Mutating a 65-residue minibinder against a NUDIX hydrolase from Piscirickettsiaceae

Target sequence: MANQPDWLQQRSAAIPLIIDNDGIKVVLITTKPKKNDNWIFPKGQVELNMTAFDSAAKEAFEEAGVIGQINPVQFDEYQHKKWGGNMSVKVYTLEVSQILDQWPEMRDRHRQIVSLENAIDLVQSVQKNTLIKLKQKHFNTI

Starting binder: MRRRYSPEIRARVRRQLGRQIARDPELAREFRAYLREFRRRFPGIDPLFADARFLAQVARRRRAQ

The predicted pose of the binder on its target:
């Protein structure tokens, strides 16, 4: 851990969830530049001296304009190829309590709130299995 | 990151926090202690995230009650 190269730095992601009587919705954002319509759930580098789950909550606030309770138990982990290497991304769920209509990265990103089913179709391929896992666990925890 | 959070976004988050603490002096004291600890632990992070994080915790507690 302590001897990893800078390009292999830890990354974390938050799945911002809205759970109500109609089911589960997910808040998605575009990658930059926003014109490309490449949808993801928020992710970023883990901040120095911050836990991966708190850093994920920070990315959700900055990128998606959501405030919510992060679940500190890691939900999933995926690999993402970028800048010539594989980056491991630790994924946490976040229960949304507020959605801001003005947020830090709103000029750089589109945002939409969609059903979990639609989110699976929309997100980048590396994030699809994580959302499929979430859908399966939701059915199994009744 | 000073320019990361515009004055408009800062005002919006702080107004929401202000509404929670304005009528609750104990919560106001709790937030001030929380902000001091946040700044100590995360000196490089804009403390507006402390406001957002605290708002989320207040919301969670009220749902649990």
């Amino acid at each position: 851990m302590a001897n990893q190269p800078d390009w292999l730095q830890q990354r974390s992601a938050a799945i911002p969830l809205i759970i109500d009587n109609d089911g589960i919705k997910v808040v998605l954002i575009t990658t930059k530049p926003k014109k490309n319509d490449n949808w993801i759930f928020p992710k970023g580098q883990v901040e120095l001296n911050m836990t991966a789950f708190d850093s994920a909550a920070k990315e959700a606030f900055e990128e998606a304009g959501v405030i919510g309770q992060i679940n500190p138990v890691q939900f999933d982990e995926y690999q993402h190829k970028k800048w010539g290497g594989n980056m491991s991304v630790k994924v946490y769920t976040l229960e949304v309590s507020q959605i801001l209509d003005q947020w830090p990265e709103m000029r750089d990103r589109h945002r939409q709130i969609v059903s979990l089913e639609n989110a699976i179709d929309l997100v980048q391929s590396v994030q699809k299995n994580t959302l499929i896992k979430l859908k399966q666990k939701h059915f199994n925890t009744i | 990151m000073r320019r990361r959070y515009s004055p408009e976004i800062r005002a919006r988050v702080r107004r929401q926090l202000g509404r929670q603490i304005a009528r609750d002096p104990e919560l106001a004291r709790e937030f001030r202690a929380y902000l001091r600890e946040f700044r100590r632990r995360f000196p490089g992070i804009d403390p507006l995230f402390a406001d957002a994080r605290f708002l989320a915790q207040v919301a969670r507690r009220r749902r649990a009650q």

All structures and outcomes below were computed, and none was measured by experiment.

1. The first variant combined R4K and F42W, both in binder loops. R4 had no steady target contact, and F42 packed on target N49 and M50. Carrying both mutations, the binder was predicted to interact far more strongly than the starting design, and it became the working design. K4 formed salt bridges with target E62 and E105, while W42 hydrogen-bonded to the N49 backbone and packed on M50 and D54. Either set of polar contacts could have contributed.

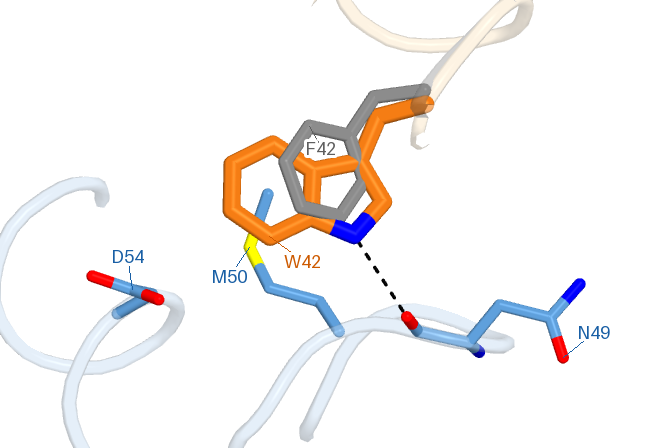
F42W beside target N49, M50 and D54, with the old side chain gray, the new one orange and target residues blue. In every panel, a dashed line is a polar contact in that particular model; the text goes by what most predictions agree on, which may be fewer bonds.

2. E8Q removed a charge from helix 1, where E8 rested on target Q102. The complex was predicted to form about as readily, and the working design stayed. Q8 only grazed Q102, suggesting that neither the charge nor this contact mattered much.

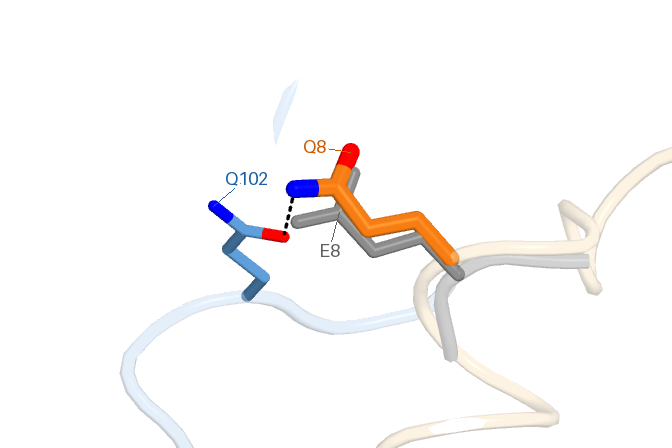
E8Q beside target Q102.

3. L48A and A52V were made together in helix 3. L48 packed on target F61, and A52 on F61 and I67. With these mutations, the modeled binder held the target far less firmly, and both were dropped. No reliable pose emerged. Shortening L48 may have left a gap while the branched valine crowded the same patch, but the effects were not separated.

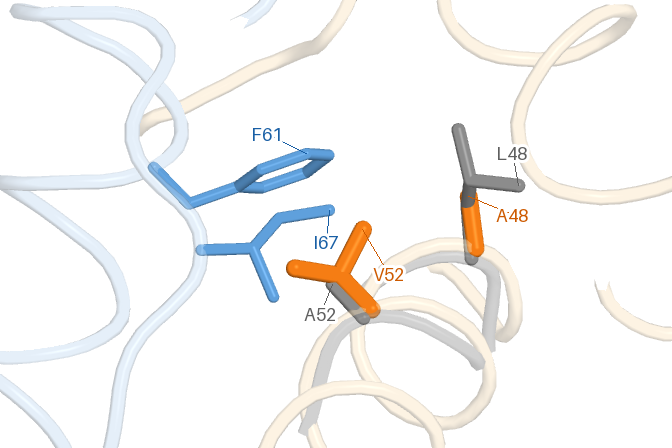
A52V and L48A laid onto the earlier pose, with target F61 and I67.

4. I45V shortened a loop residue that lay against target E47, M50 and K58. The variant was predicted to bind less strongly than the working design and was not kept. V45 retained M50 and K58 but lost E47, so isoleucine's extra carbon probably helped fill this site.

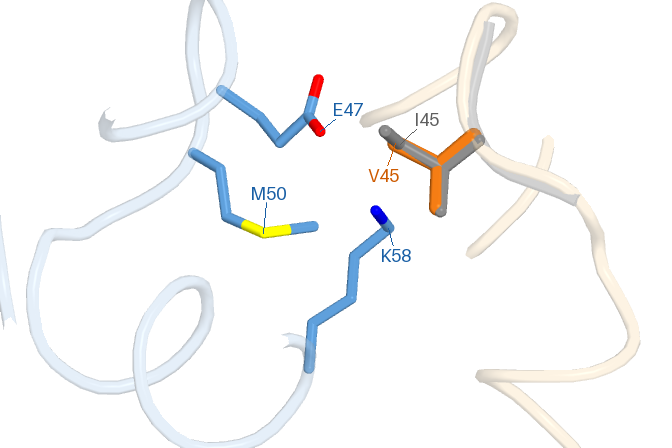
I45V among target E47, M50 and K58.

5. W42Y replaced the tryptophan that hydrogen-bonded to the backbone of target N49 and packed on M50 and D54. The modeled complex suggested tighter binding, and this variant became the working design. Y42 packed on all three residues and hydrogen-bonded to target D54 and to both the side chain and backbone of T51. Tyrosine likely suited the site by pairing a flat ring with a hydroxyl that can donate and accept hydrogen bonds. Elsewhere, binder A56 gained contact with target I67, and binder F49 lost target F61.

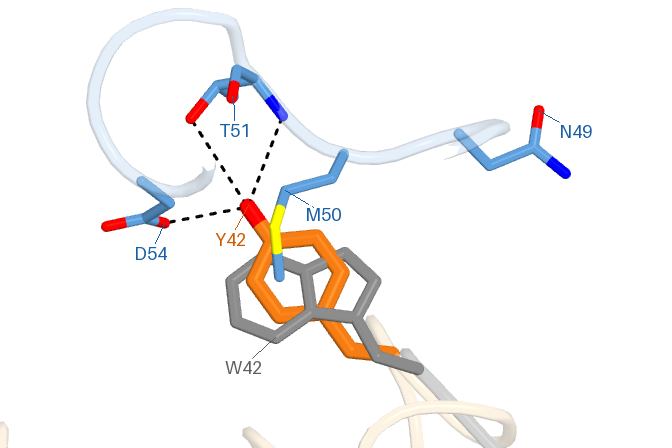
W42Y beside target N49, M50, T51 and D54.

6. Y42E and I45E put two acids into one loop. Y42 had contacted target N49, M50, T51 and D54, and I45 had contacted E47, M50 and K58. Carrying the pair, the binder had a far weaker predicted interaction, and the working design stood. The model could not place it confidently. Lost packing around M50 and repulsion from D54 and E47 were both plausible causes.

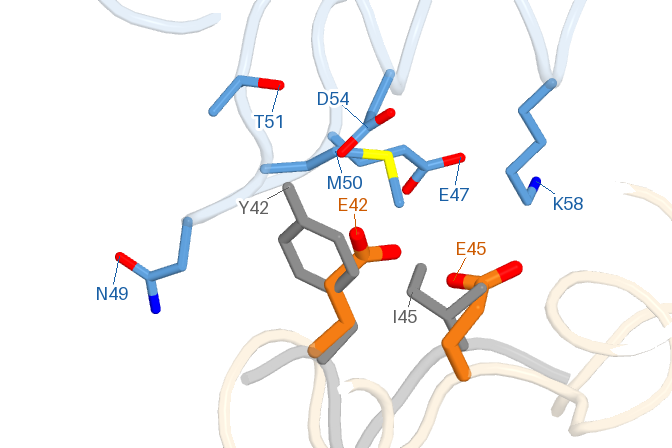
Y42E and I45E laid onto the earlier pose, with target E47, N49, M50, T51, D54 and K58.

7. E8L was paired with Y42F. E8 by then only brushed target Q102, while Y42 packed on target N49, M50 and D54 and hydrogen-bonded to T51 and D54. The complex was expected to form far less readily, so neither was kept. L8 packed on Q102, but F42 retained only N49 and M50. Binder F49 regained target F61, while binder L48, A56 and R60 each lost a contact. The missing hydroxyl was the likelier cause, though it was not isolated.

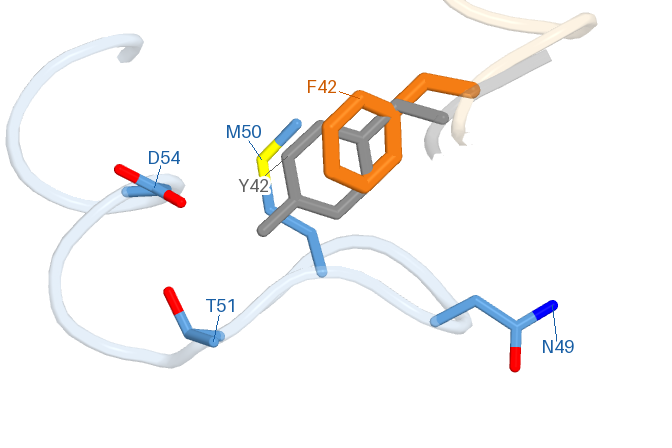
Y42F beside target N49, M50, T51 and D54.

8. The next variant carried I9L in helix 1 and F49W in helix 3. I9 packed on target Q102, W103 and P104, and F49 on M50, A57 and K58. With both, the binder was predicted to hold the target about as firmly, leaving the working design unchanged. L9 kept only P104, whereas W49 traded M50 for D54 and F61. Binder R12 lost its salt bridge to target D101, and V13 and L48 left F61. Gains and losses may have canceled.

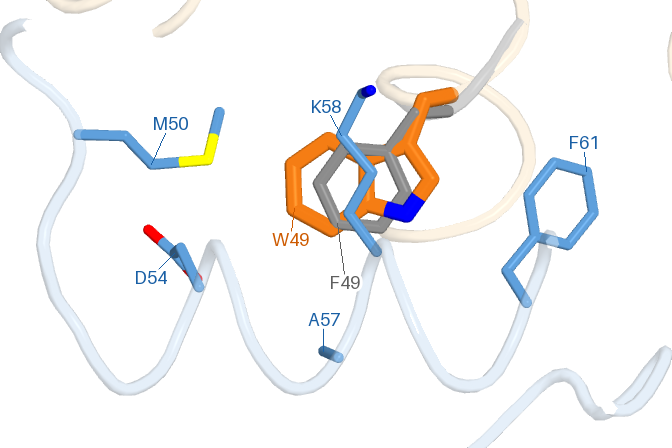
F49W among target M50, D54, A57, K58 and F61.

9. I9K and F49R put positive charges at the same positions, replacing I9 against target Q102, W103 and P104 and F49 against M50, A57 and K58. Computed binding was far weaker than for the working design, and the pair was dropped. No dependable pose was found. Arginine would have replaced a nonpolar ring with a like charge beside target K58, but the lysine could also have been responsible.

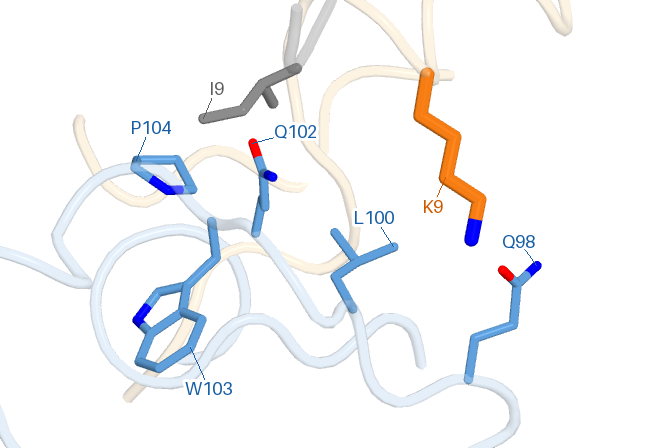
I9K laid onto the earlier pose, with target Q98, L100, Q102, W103 and P104.

10. Y42F was combined with R63A in helix 3. Y42 hydrogen-bonded to target T51 and D54, and R63 formed a salt bridge with target E95. The modeled complex suggested much looser binding, and neither was retained. F42 again touched only N49 and M50, A63 had no lasting contact, and binder L48 and A56 lost their packing on target F61 and I67. The shared result with variant 7 pointed toward the hydroxyl, leaving the cost of R63A unknown.

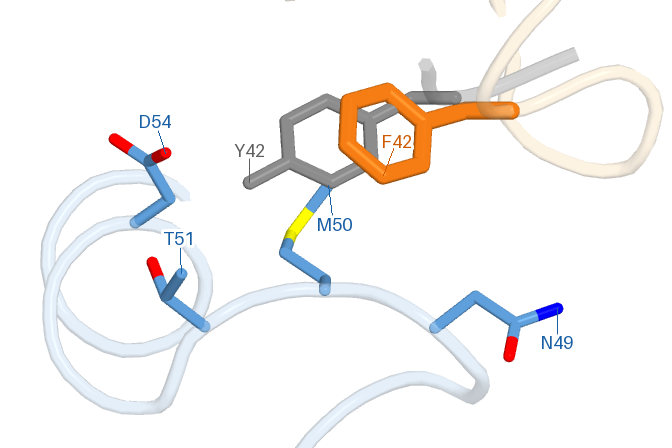
Y42F with target N49, M50, T51 and D54.

11. Q57E added a charge in helix 3, where Q57 lightly touched target Q69. Carrying it, the binder made a weaker predicted interaction, and the mutation was discarded. E57 remained just as marginal, so its own contacts did not explain the result. Indirect effects were possible, since binder R60 lost a salt bridge with target E95 and L48 lost F61.

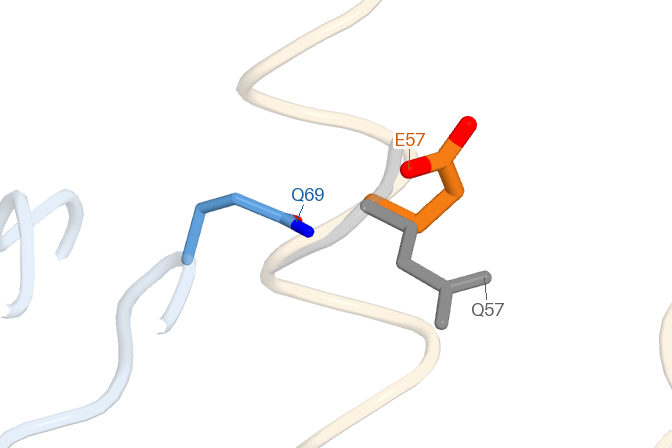
Q57E beside target Q69.

12. L55T replaced a helix 3 leucine that packed on target I67. The complex was predicted to form less readily, and the working design stayed. T55 left I67 and only skimmed target Q98. Contacts around helix 1 also rearranged: binder I9, V13 and Q16 gained packing, but the R12 salt bridge to target D101 and the Q16 hydrogen bond to Q98 disappeared. Threonine was probably too short and polar to cover I67.

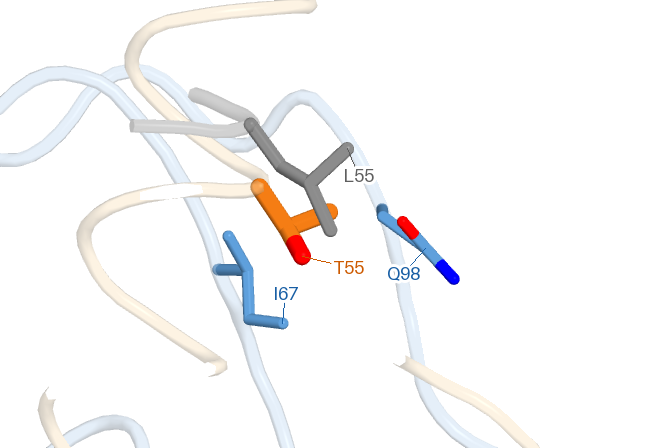
L55T beside target I67 and Q98.

13. I45G removed the loop side chain that packed on target E47, M50 and K58. With glycine there, the binder held the target far less firmly in the model, and it was set aside. G45 made no steady contact, and binder V13 lost target F61. The progression from isoleucine through valine to glycine suggested that this site rewarded nonpolar bulk, though glycine may also have loosened the loop.

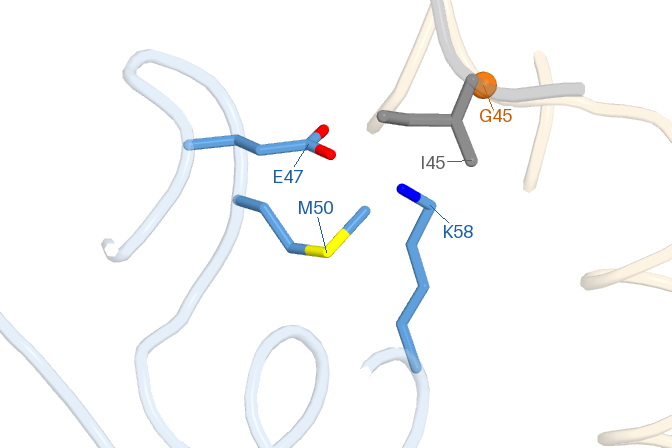
I45G among target E47, M50 and K58.

14. Y5L replaced a loop tyrosine that packed on target F61, E62 and P104 and hydrogen-bonded to E62. The variant was predicted to bind far less strongly than the working design and was dropped. Its placement was uncertain. Leucine offered neither a ring nor a hydroxyl, and either loss may have mattered.

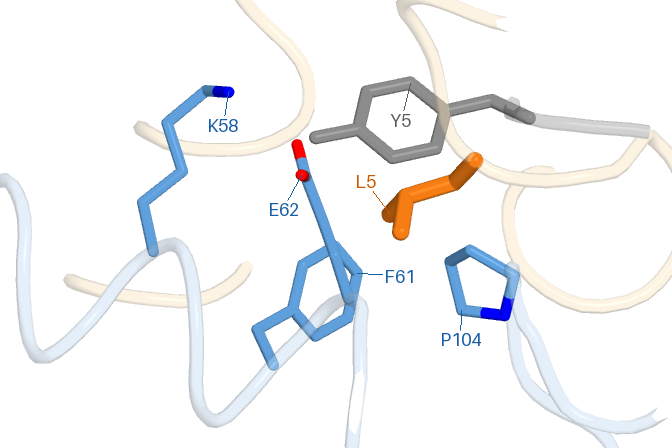
Y5L laid onto the earlier pose, with target K58, F61, E62 and P104.

15. K4F changed the loop lysine that packed against and formed a salt bridge with target E62, close to the like charge of target K58. Modeling suggested that it greatly loosened binding, so K4 stayed. No trustworthy pose resulted. Losing the salt bridge may have outweighed any relief of repulsion from K58.

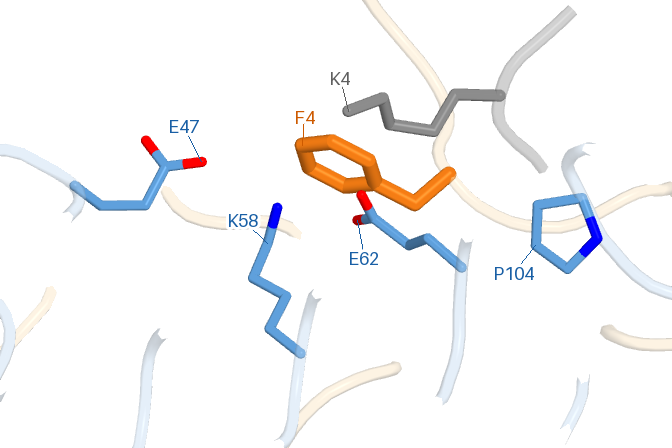
K4F laid onto the earlier pose, with target E47, K58, E62 and P104.

16. A59G removed a methyl group from helix 3, where A59 made only glancing contact with target S97. Carrying it, the binder formed a far weaker predicted interaction and was not taken forward. G59 had no stable contact, but so small a loss hardly explained the result. Glycine favors helices much less than alanine and may have destabilized this one.

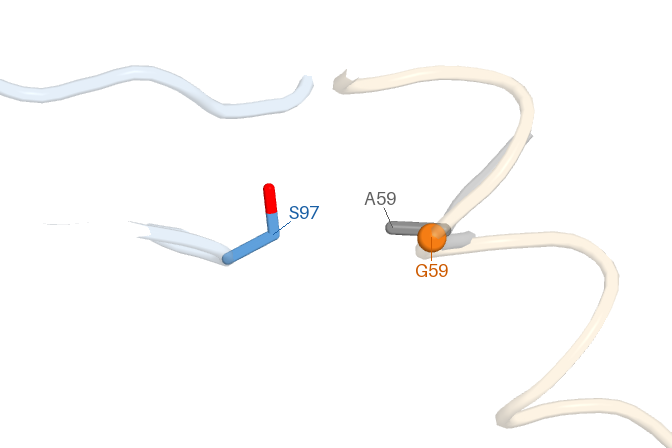
A59G beside target S97.

17. K4V put a small branched residue in place of the lysine paired with target E62. The complex was expected to form far less readily, and K4 again stayed. The pose could not be established. With two different nonpolar replacements faring alike, the lost charge seemed a likelier cause than size, although the starting arginine had carried that charge without making a steady contact.

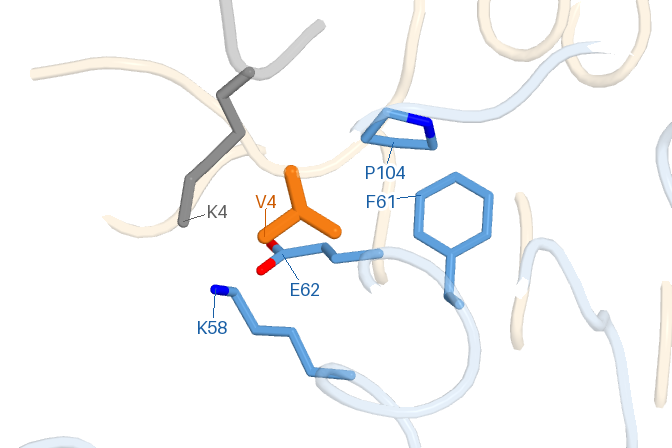
K4V laid onto the earlier pose, with target K58, F61, E62 and P104.

18. I9Q placed an amide in helix 1, where I9 packed on target Q102, W103 and P104. With it, the binder was predicted to hold the target more firmly, and it became the working design. The pose shifted, with Q9 hydrogen-bonding to Q102 and the W103 backbone while packing on P104 and M106. Binder V13 gained target Q102 and W103. However, binder R12 lost target D101 and approached the like charge of R107, and K4 and Y5 lost packing on E62 and F61, respectively. The amide probably helped by satisfying polar groups in this target loop that isoleucine could only cover.

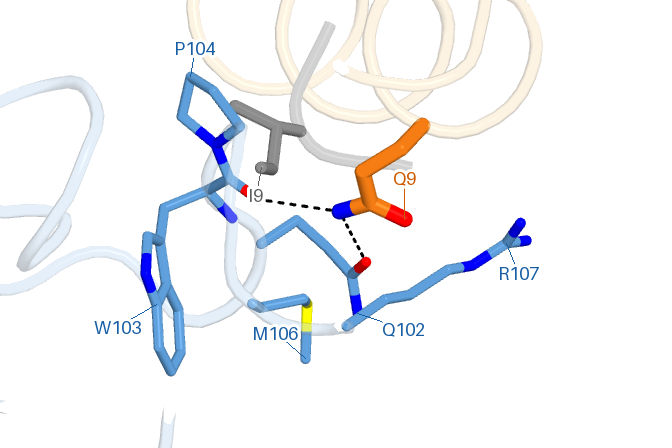
I9Q with the old binder laid onto the new pose, beside target Q102, W103, P104, M106 and R107.

The best design overall carried R4K, I9Q and F42Y. It had a confidently modeled interface and was predicted to bind far more strongly than the starting design.

Final binder: MRRKYSPEQRARVRRQLGRQIARDPELAREFRAYLREFRRRYPGIDPLFADARFLAQVARRRRAQ

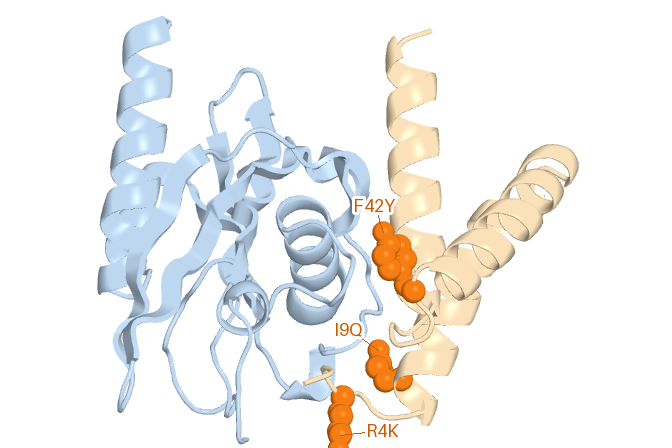
The whole final complex, with the target pale blue, the binder pale orange and side chains that differ from the start as orange spheres.

For this target, the predictions favored nonpolar packing bordered by well-placed polar groups. Binder I45 filled the site between target E47, M50 and K58, and smaller residues fared worse. Binder L48, F49 and A52 covered target F61, with A52 also reaching I67. An aromatic ring at 49 and leucine at 55 appeared suitable, although the evidence for 48, 49 and 52 came only from paired mutations.

Around that center, the predictions favored lysine at binder position 4 and tyrosine at 5, near target E62; glutamine at 9, against the target Q102–P104 loop; and tyrosine at 42, beside target N49 and M50. The case for K4 and Y42 rested on earlier poses, as their polar contacts were not evident in the final one. Binder R53 and R63 retained salt bridges to target D54 and E95, but neither was tested alone. The predictions argued against nonpolar residues at 4, leucine at 5, glycine at 45 or 59, glutamate at 57, and the paired charges tried at 42 and 45 or at 9 and 49.